The target is a DUF3006 domain-containing protein from Halolactibacillus, or possibly one domain of it: MKTVAVIDRFSDQDTAVILVESVQKEFVVKQAELPQEAKPNDYLDVEIIGQTLRIIGINHEETSSRKTSIQDKMAKLRAKNSGVSRRRR

The starting binder is a nanobody of 119 residues: QVQLVESGGGLVQAGGSLRLSCAASGIILGLYKVGWYRQAPGKERELVAGILVLLGFKYYADSVKGRFTISRDNAKNTVYLQMNSLKPEDTAVYYCAARDYFDPDYEYWGQGTQVTVSS

The site has two parts. One is a set of target strands carrying D8, R9, L19, Q24, K25, E26 and N41, which meets the binder's CDR2, nearby framework, K33 and R99. The other is a helical surface where the target's I70, M74 and L77 meet greasy side chains from all three CDRs. Numbering runs sequentially along each chain and follows no antibody scheme.

All structures and outcomes here are computed, with no experiment to confirm them. Each step changes the binder and is compared with the baseline, the best design up to that point.

The binder's Y106, in CDR3, has no steady contact with the target. So if I introduce Y106->R, does predicted binding go down? No, it goes up, and this variant becomes the baseline. The arginine finds no steady partner either, so the contacts do not explain the gain.

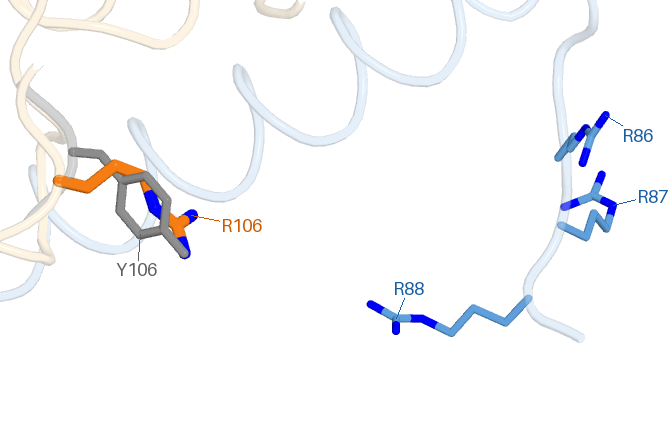
Y106->R is shown with target residues R86, R87 and R88, the old side chain in gray, the new one in orange and the target's residues in blue. In every panel, a dashed line is a polar contact in that particular model; a bond that most other predictions lack is treated as absent in the text.

The binder's K33, in CDR1, forms a salt bridge with the target's D8 and hydrogen bonds to the D8 backbone and N41. K58 in CDR2 grazes Q24, while Y101 in CDR3 rests against I70 and M74 and bonds through its backbone to N41. What happens to predicted binding in the K33->R/K58->T/Y101->R variant? It falls sharply, and no reliable binding arrangement emerges. Arginine keeps the charge at 33 but alters its reach and shape, and at 101 it brings charge to a greasy patch. Either could be responsible.

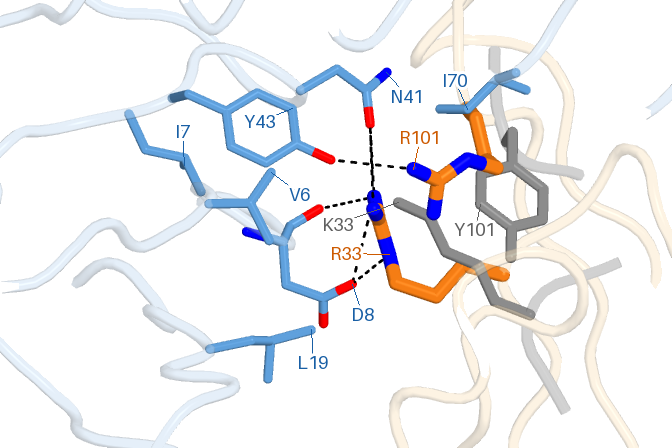
K33->R and Y101->R are shown with target residues including D8, N41, Y43 and I70.

Say we engineered K33->T alone into the binder, replacing the lysine that links the target's D8 and N41. Gain, loss, or no real change in predicted binding? A large loss, with no dependable placement on the target. Threonine is short and uncharged, so it probably cannot stand in for a long side chain whose positive tip serves both partners.

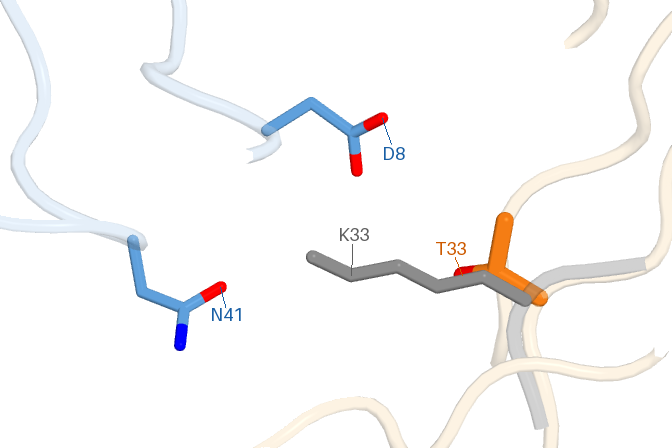
K33->T is shown with target residues D8 and N41, the two designs superimposed.

The binder's F57, in CDR2, lies against the target's V6, L19 and E21. If I introduce F57->R, is binding expected to go down? Yes, steeply. The arginine makes a salt bridge with E21, but it leaves V6 and L19 and sits near the like charge of the target's R66. The binder's F102 picks up contacts with N41 and K67, while its I28, L52 and L54 lose theirs with L77, L19 and I70, respectively. An exposed salt bridge seems a poor trade for a ring covering hydrophobic side chains.

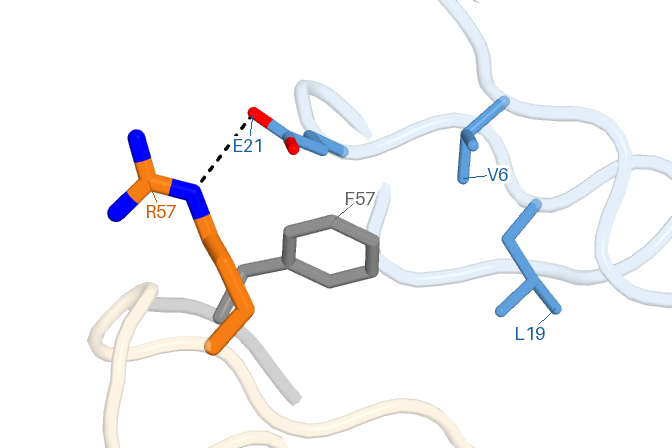
F57->R is shown with target residues V6, L19 and E21.

Also in CDR2, Y59 spreads across the target's L19, Q24, K25 and E26. What happens to binding in the Y59->W variant? It is predicted to go down. Tryptophan keeps those partners and adds a hydrogen bond to E26, and the binder gains some packing on V20 and N41. However, its L52 leaves L19, L54 loses a backbone bond to K73, and F102 leaves I70. The larger ring may fit locally at the cost of unsettling the rest of the interface.

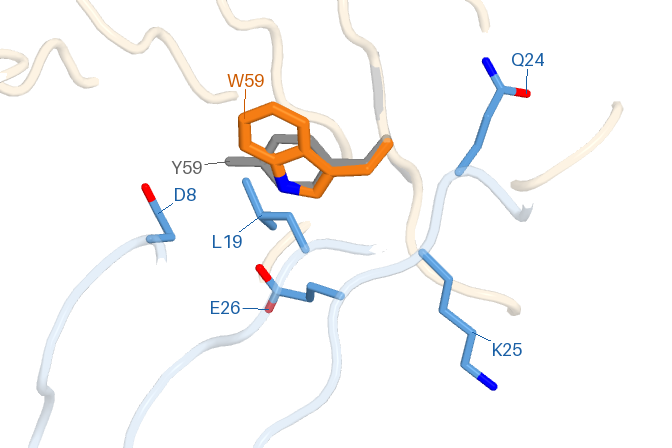
Y59->W is shown with target residues D8, L19, Q24, K25 and E26.

Say we engineered Y59->F instead, removing only the hydroxyl from the ring that touches the target's L19 and Q24 through E26. Does the prediction show a gain, a loss, or no real change? A loss. Phenylalanine keeps L19, Q24 and K25 but no longer touches E26, and the binder's R99 stops leaning on R9. Together with the tryptophan result, this suggests that tyrosine offers a useful balance of size and reach, with a polar tip suited to an acidic neighbor.

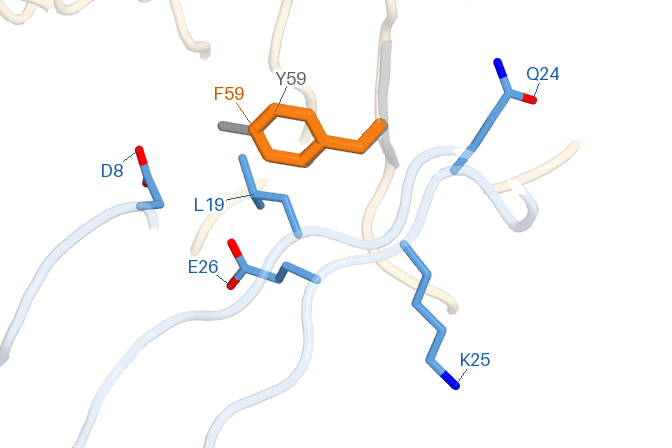
Y59->F is shown with target residues D8, L19, Q24, K25 and E26.

The binder's V53 in CDR2 has no steady partner, K58 only brushes the target's Q24, and F102 in CDR3 sits against I70 and M74. So if I introduce V53->I/K58->T/F102->Y, does predicted binding go down? No, it goes up, and all three changes join Y106->R in the baseline. T58 hydrogen bonds to Q24 through both backbone and side chain, Y102 keeps only M74, and I53 has no steady contact. A short hydroxyl side chain plausibly holds Q24 better than a flexible lysine, though none of the three changes can be credited separately.

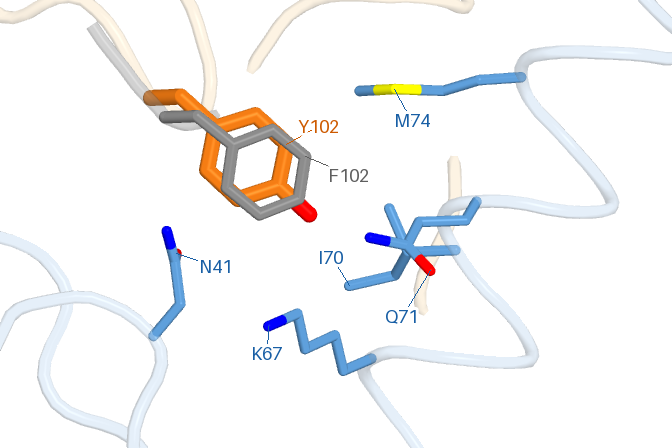
F102->Y is shown with target residues N41, K67, I70, Q71 and M74.

In this baseline, the binder's L52 in CDR2 touches the target's L19, Y59 covers L19 and Q24 through E26, and Y102 touches M74. What happens to predicted binding in the L52->Y/Y59->R/Y102->M variant? It drops a long way. Y52 still meets L19, R59 keeps L19 and forms salt bridges with D8 and E26, and M102 moves to K67 and Q71. The binder's G56 and F57 now engage Q24, but K33 loses its bond to the D8 backbone, L47 leaves E26, and F57 leaves V6. The new charge pairs may come at the expense of the established fit along the strands.

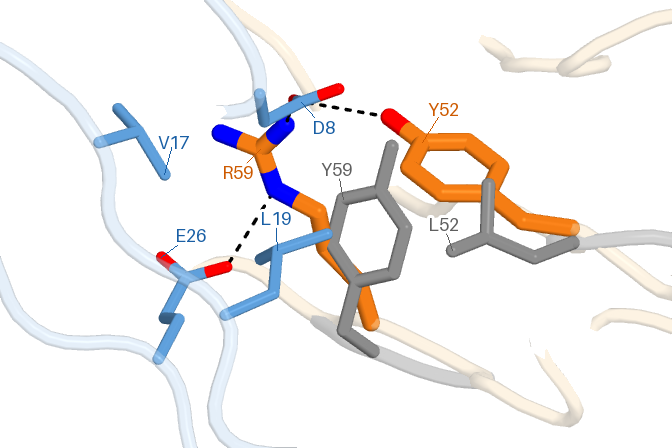
Y59->R and L52->Y are shown with target residues D8, V17, L19 and E26, the two designs superimposed.

The binder's L31, in CDR1, nestles against the target's M74, L77 and R78, while T58 bonds to Q24 and Y102 rests on M74. Say we engineered L31->Q/T58->F/Y102->R into the binder. Gain, loss, or no real change in computed binding? A heavy loss. Q31 keeps M74 and L77 but loses R78, F58 hardly reaches Q24, and R102 lands near the positive R78. The binder's F57 also trades V6 for V20, and Y59 leaves E26. Polarity on a greasy surface, lost hydrogen bonds and charge repulsion could all contribute.

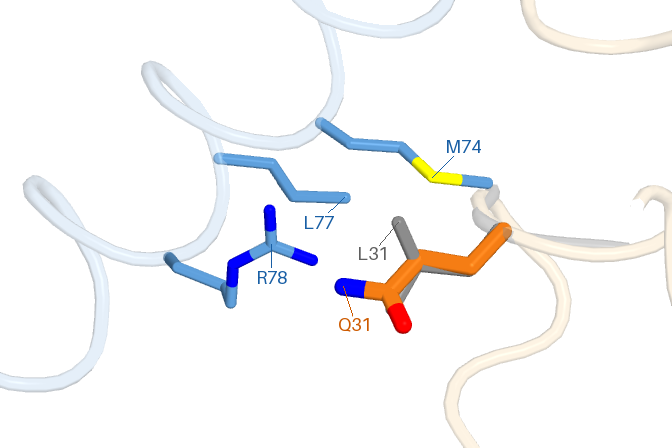
L31->Q is shown with target residues M74, L77 and R78.

The binder's L54, in CDR2, fits against the target's I70, K73 and M74, with a backbone hydrogen bond to K73. T58 holds Q24, and Y102 touches M74. If I introduce L54->V/T58->A/Y102->P, does predicted binding go down? Yes, by a wide margin. V54 keeps the packing but loses the bond, A58 retains only the backbone bond to Q24, and P102 merely skims N41. Although the binder's Y101 and P104 gain contacts, F57 leaves V6 and R99 loses its salt bridge with D8. Proline may reshape CDR3, adding to the cost of the lost hydrogen bonds.

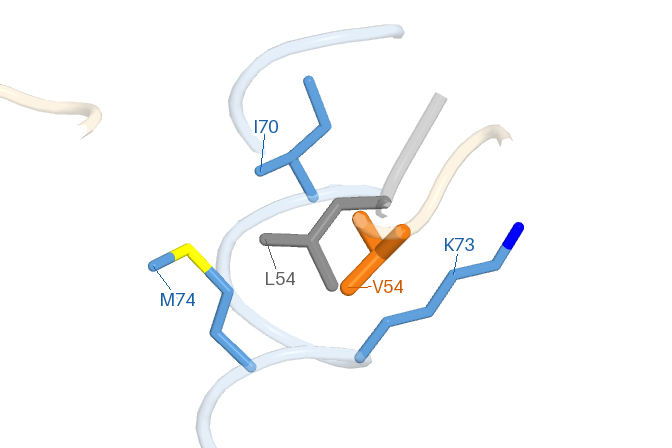
L54->V is shown with target residues I70, K73 and M74.

The binder's L54 and Y101 both lean on the target's I70 and M74, while Y59 lies across L19 and Q24 through E26. What happens to binding in the L54->V/Y59->T/Y101->E variant? It is predicted to fall steeply, and the complex has no trustworthy arrangement. Removing an aromatic ring from each part of the site, and putting an acid beside the hydrophobic helix face, probably leaves too little packing.

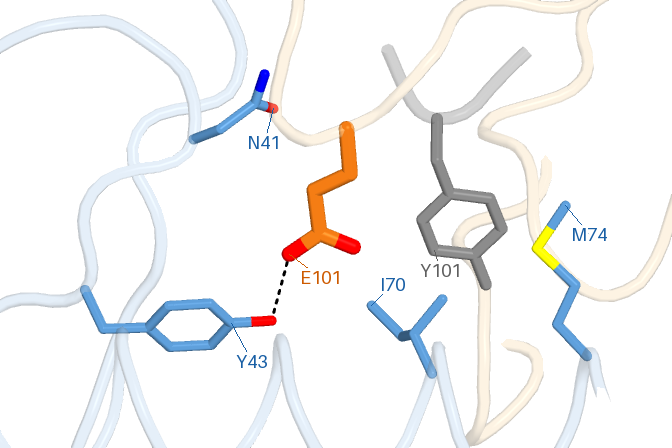
Y101->E is shown with target residues N41, Y43, I70 and M74.

The binder's I28 in CDR1 touches the target's L77 and N81, and F57 covers V6, L19 and E21. R99 in CDR3 pairs with D8 while lying against the like-charged R9. Say we engineered I28->V/F57->Y/R99->M. Is the expected effect on binding a gain, a loss, or no real change? A large loss, with the binder's position left uncertain. Methionine would relieve any repulsion from R9 but gives up the D8 salt bridge. That is one plausible cause, though the shorter valine and added hydroxyl may matter too.

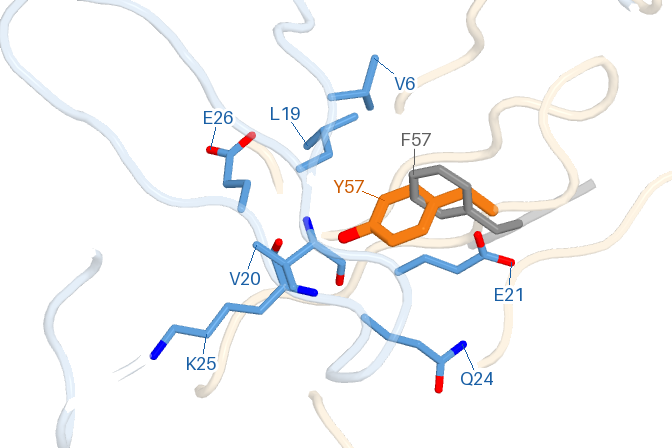
F57->Y is shown with target residues including V6, L19, V20 and E21, the two designs superimposed.

On the target's helix, the binder's L54 meets I70, K73 and M74, and Y102 meets M74. On the strands, Y59 spans L19 and Q24 through E26. So if I introduce L54->F/Y59->R/Y102->W, does predicted binding go down? Yes, it drops sharply, and no convincing complex forms. Two larger rings may crowd the area around M74, while arginine removes the flat surface at 59.

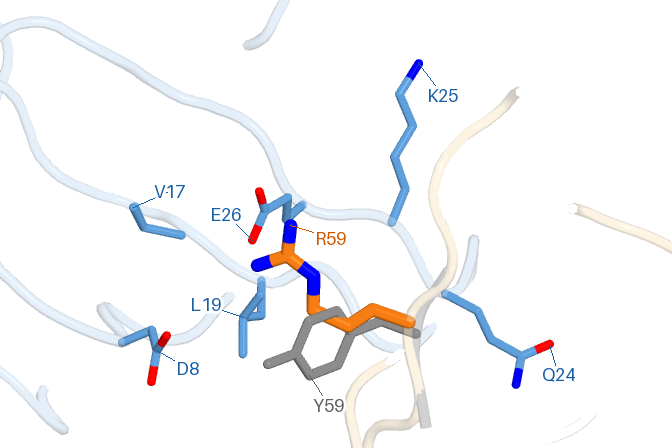
Y59->R is shown with target residues including D8, L19, Q24 and E26, the two designs superimposed.

The binder's K33 ties the target's D8 to N41, T58 bonds to Q24, and Y59 covers L19 and Q24 through E26. What happens to predicted binding in the K33->I/T58->N/Y59->N variant? It goes far down, without a credible docking position. Isoleucine cannot make lysine's polar bonds, and asparagine offers much less surface than tyrosine. Since replacing K33 or Y59 alone already hurts the prediction, this says little about N58.

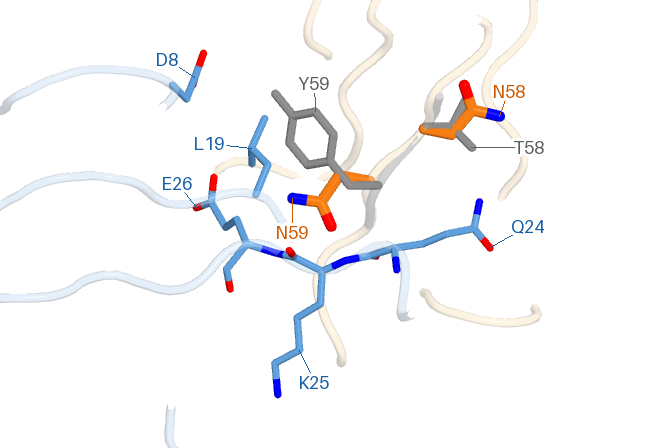
Y59->N and T58->N are shown with target residues including L19, Q24, K25 and E26, the two designs superimposed.

Say we engineered K33->P alone, putting a rigid ring where lysine bonds to the target's D8 and N41. Gain, loss, or no real change in modelled binding? A large loss. The binder docks differently, with P33 against K73 and L77 on the helix. This supports the idea that lysine's polar bonds help set the orientation, although proline may also distort the binder's backbone.

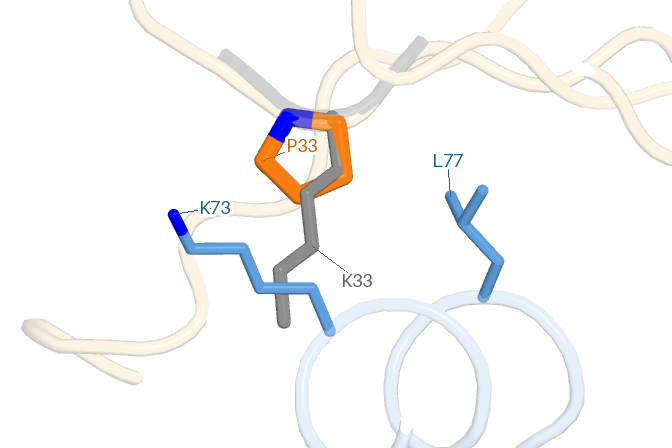
K33->P is shown with target residues K73 and L77, the two designs superimposed.

The binder's L31 touches the target's M74, L77 and R78, L55 in CDR2 touches I70, and R99 pairs with D8 beside R9. If I introduce L31->M/L55->W/R99->E, is binding expected to go down? Yes, severely, and the binder cannot be placed with confidence. Glutamate might attract R9, but it would repel D8, and tryptophan may be too bulky beside I70. The milder methionine change cannot be judged in this company.

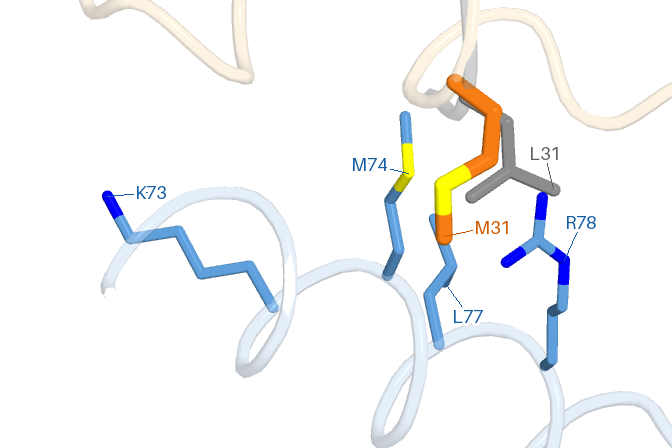
L31->M is shown with target residues K73, M74, L77 and R78, the two designs superimposed.

The binder's F57 lies on the target's V6, L19 and E21, R99 pairs with D8, and Y101 meets I70, M74 and N41. What happens to predicted binding in the F57->W/R99->N/Y101->A variant? It falls sharply, leaving no reliable model of the complex. Asparagine removes a salt bridge, alanine removes a ring from the helix face, and tryptophan may overfill the space at 57. Their separate costs are unknown.

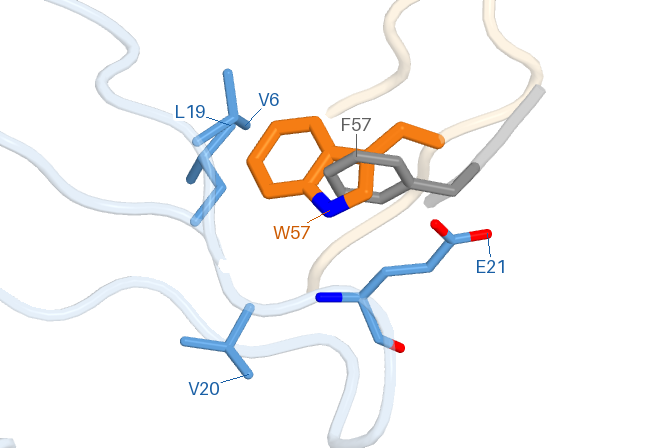
F57->W is shown with target residues V6, L19, V20 and E21, the two designs superimposed.

The best design overall carries V53->I/K58->T/F102->Y/Y106->R. It has a confidently modelled interface and is predicted to bind better than the start: QVQLVESGGGLVQAGGSLRLSCAASGIILGLYKVGWYRQAPGKERELVAGILILLGFTYYADSVKGRFTISRDNAKNTVYLQMNSLKPEDTAVYYCAARDYYDPDREYWGQGTQVTVSS

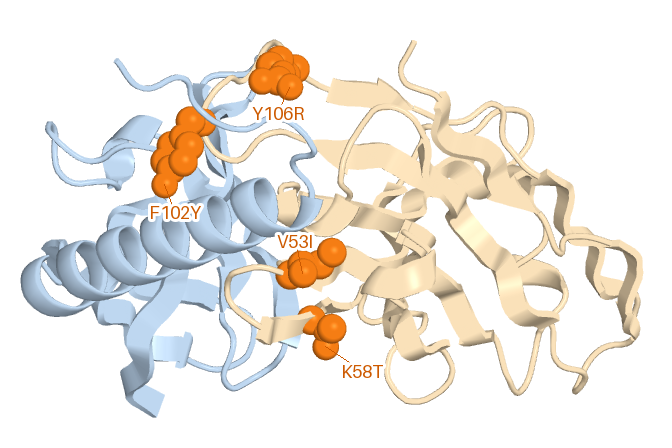
The whole final complex is shown with the target in pale blue, the binder in pale orange and the side chains that differ from the start as orange spheres.

Along the target's strands, the predictions favor a binder with lysine at 33 to link D8 and N41, phenylalanine at 57 over V6 and L19, and tyrosine at 59 reaching from L19 to E26. Single changes support these three positions most directly. Threonine at 58 for Q24 and arginine at 99 for D8 also appear useful, though that evidence comes from combined changes. The binder's L47 and L52 add packing, and its framework residues Y60, D62 and K65 make polar bonds along the target's V23 to K25.

On the helix, the favored design covers I70, M74 and L77 with the binder's aliphatic I28, L31, L54 and L55 and aromatic Y101 and Y102. Arginine at 106 helps the prediction for reasons the contacts leave open. The predictions argue against giving up the positive partners of D8, trading fitted rings for new salt bridges, or enlarging the ring at 59. More tentatively, they discourage adding charge or extra bulk against the greasy face of the helix.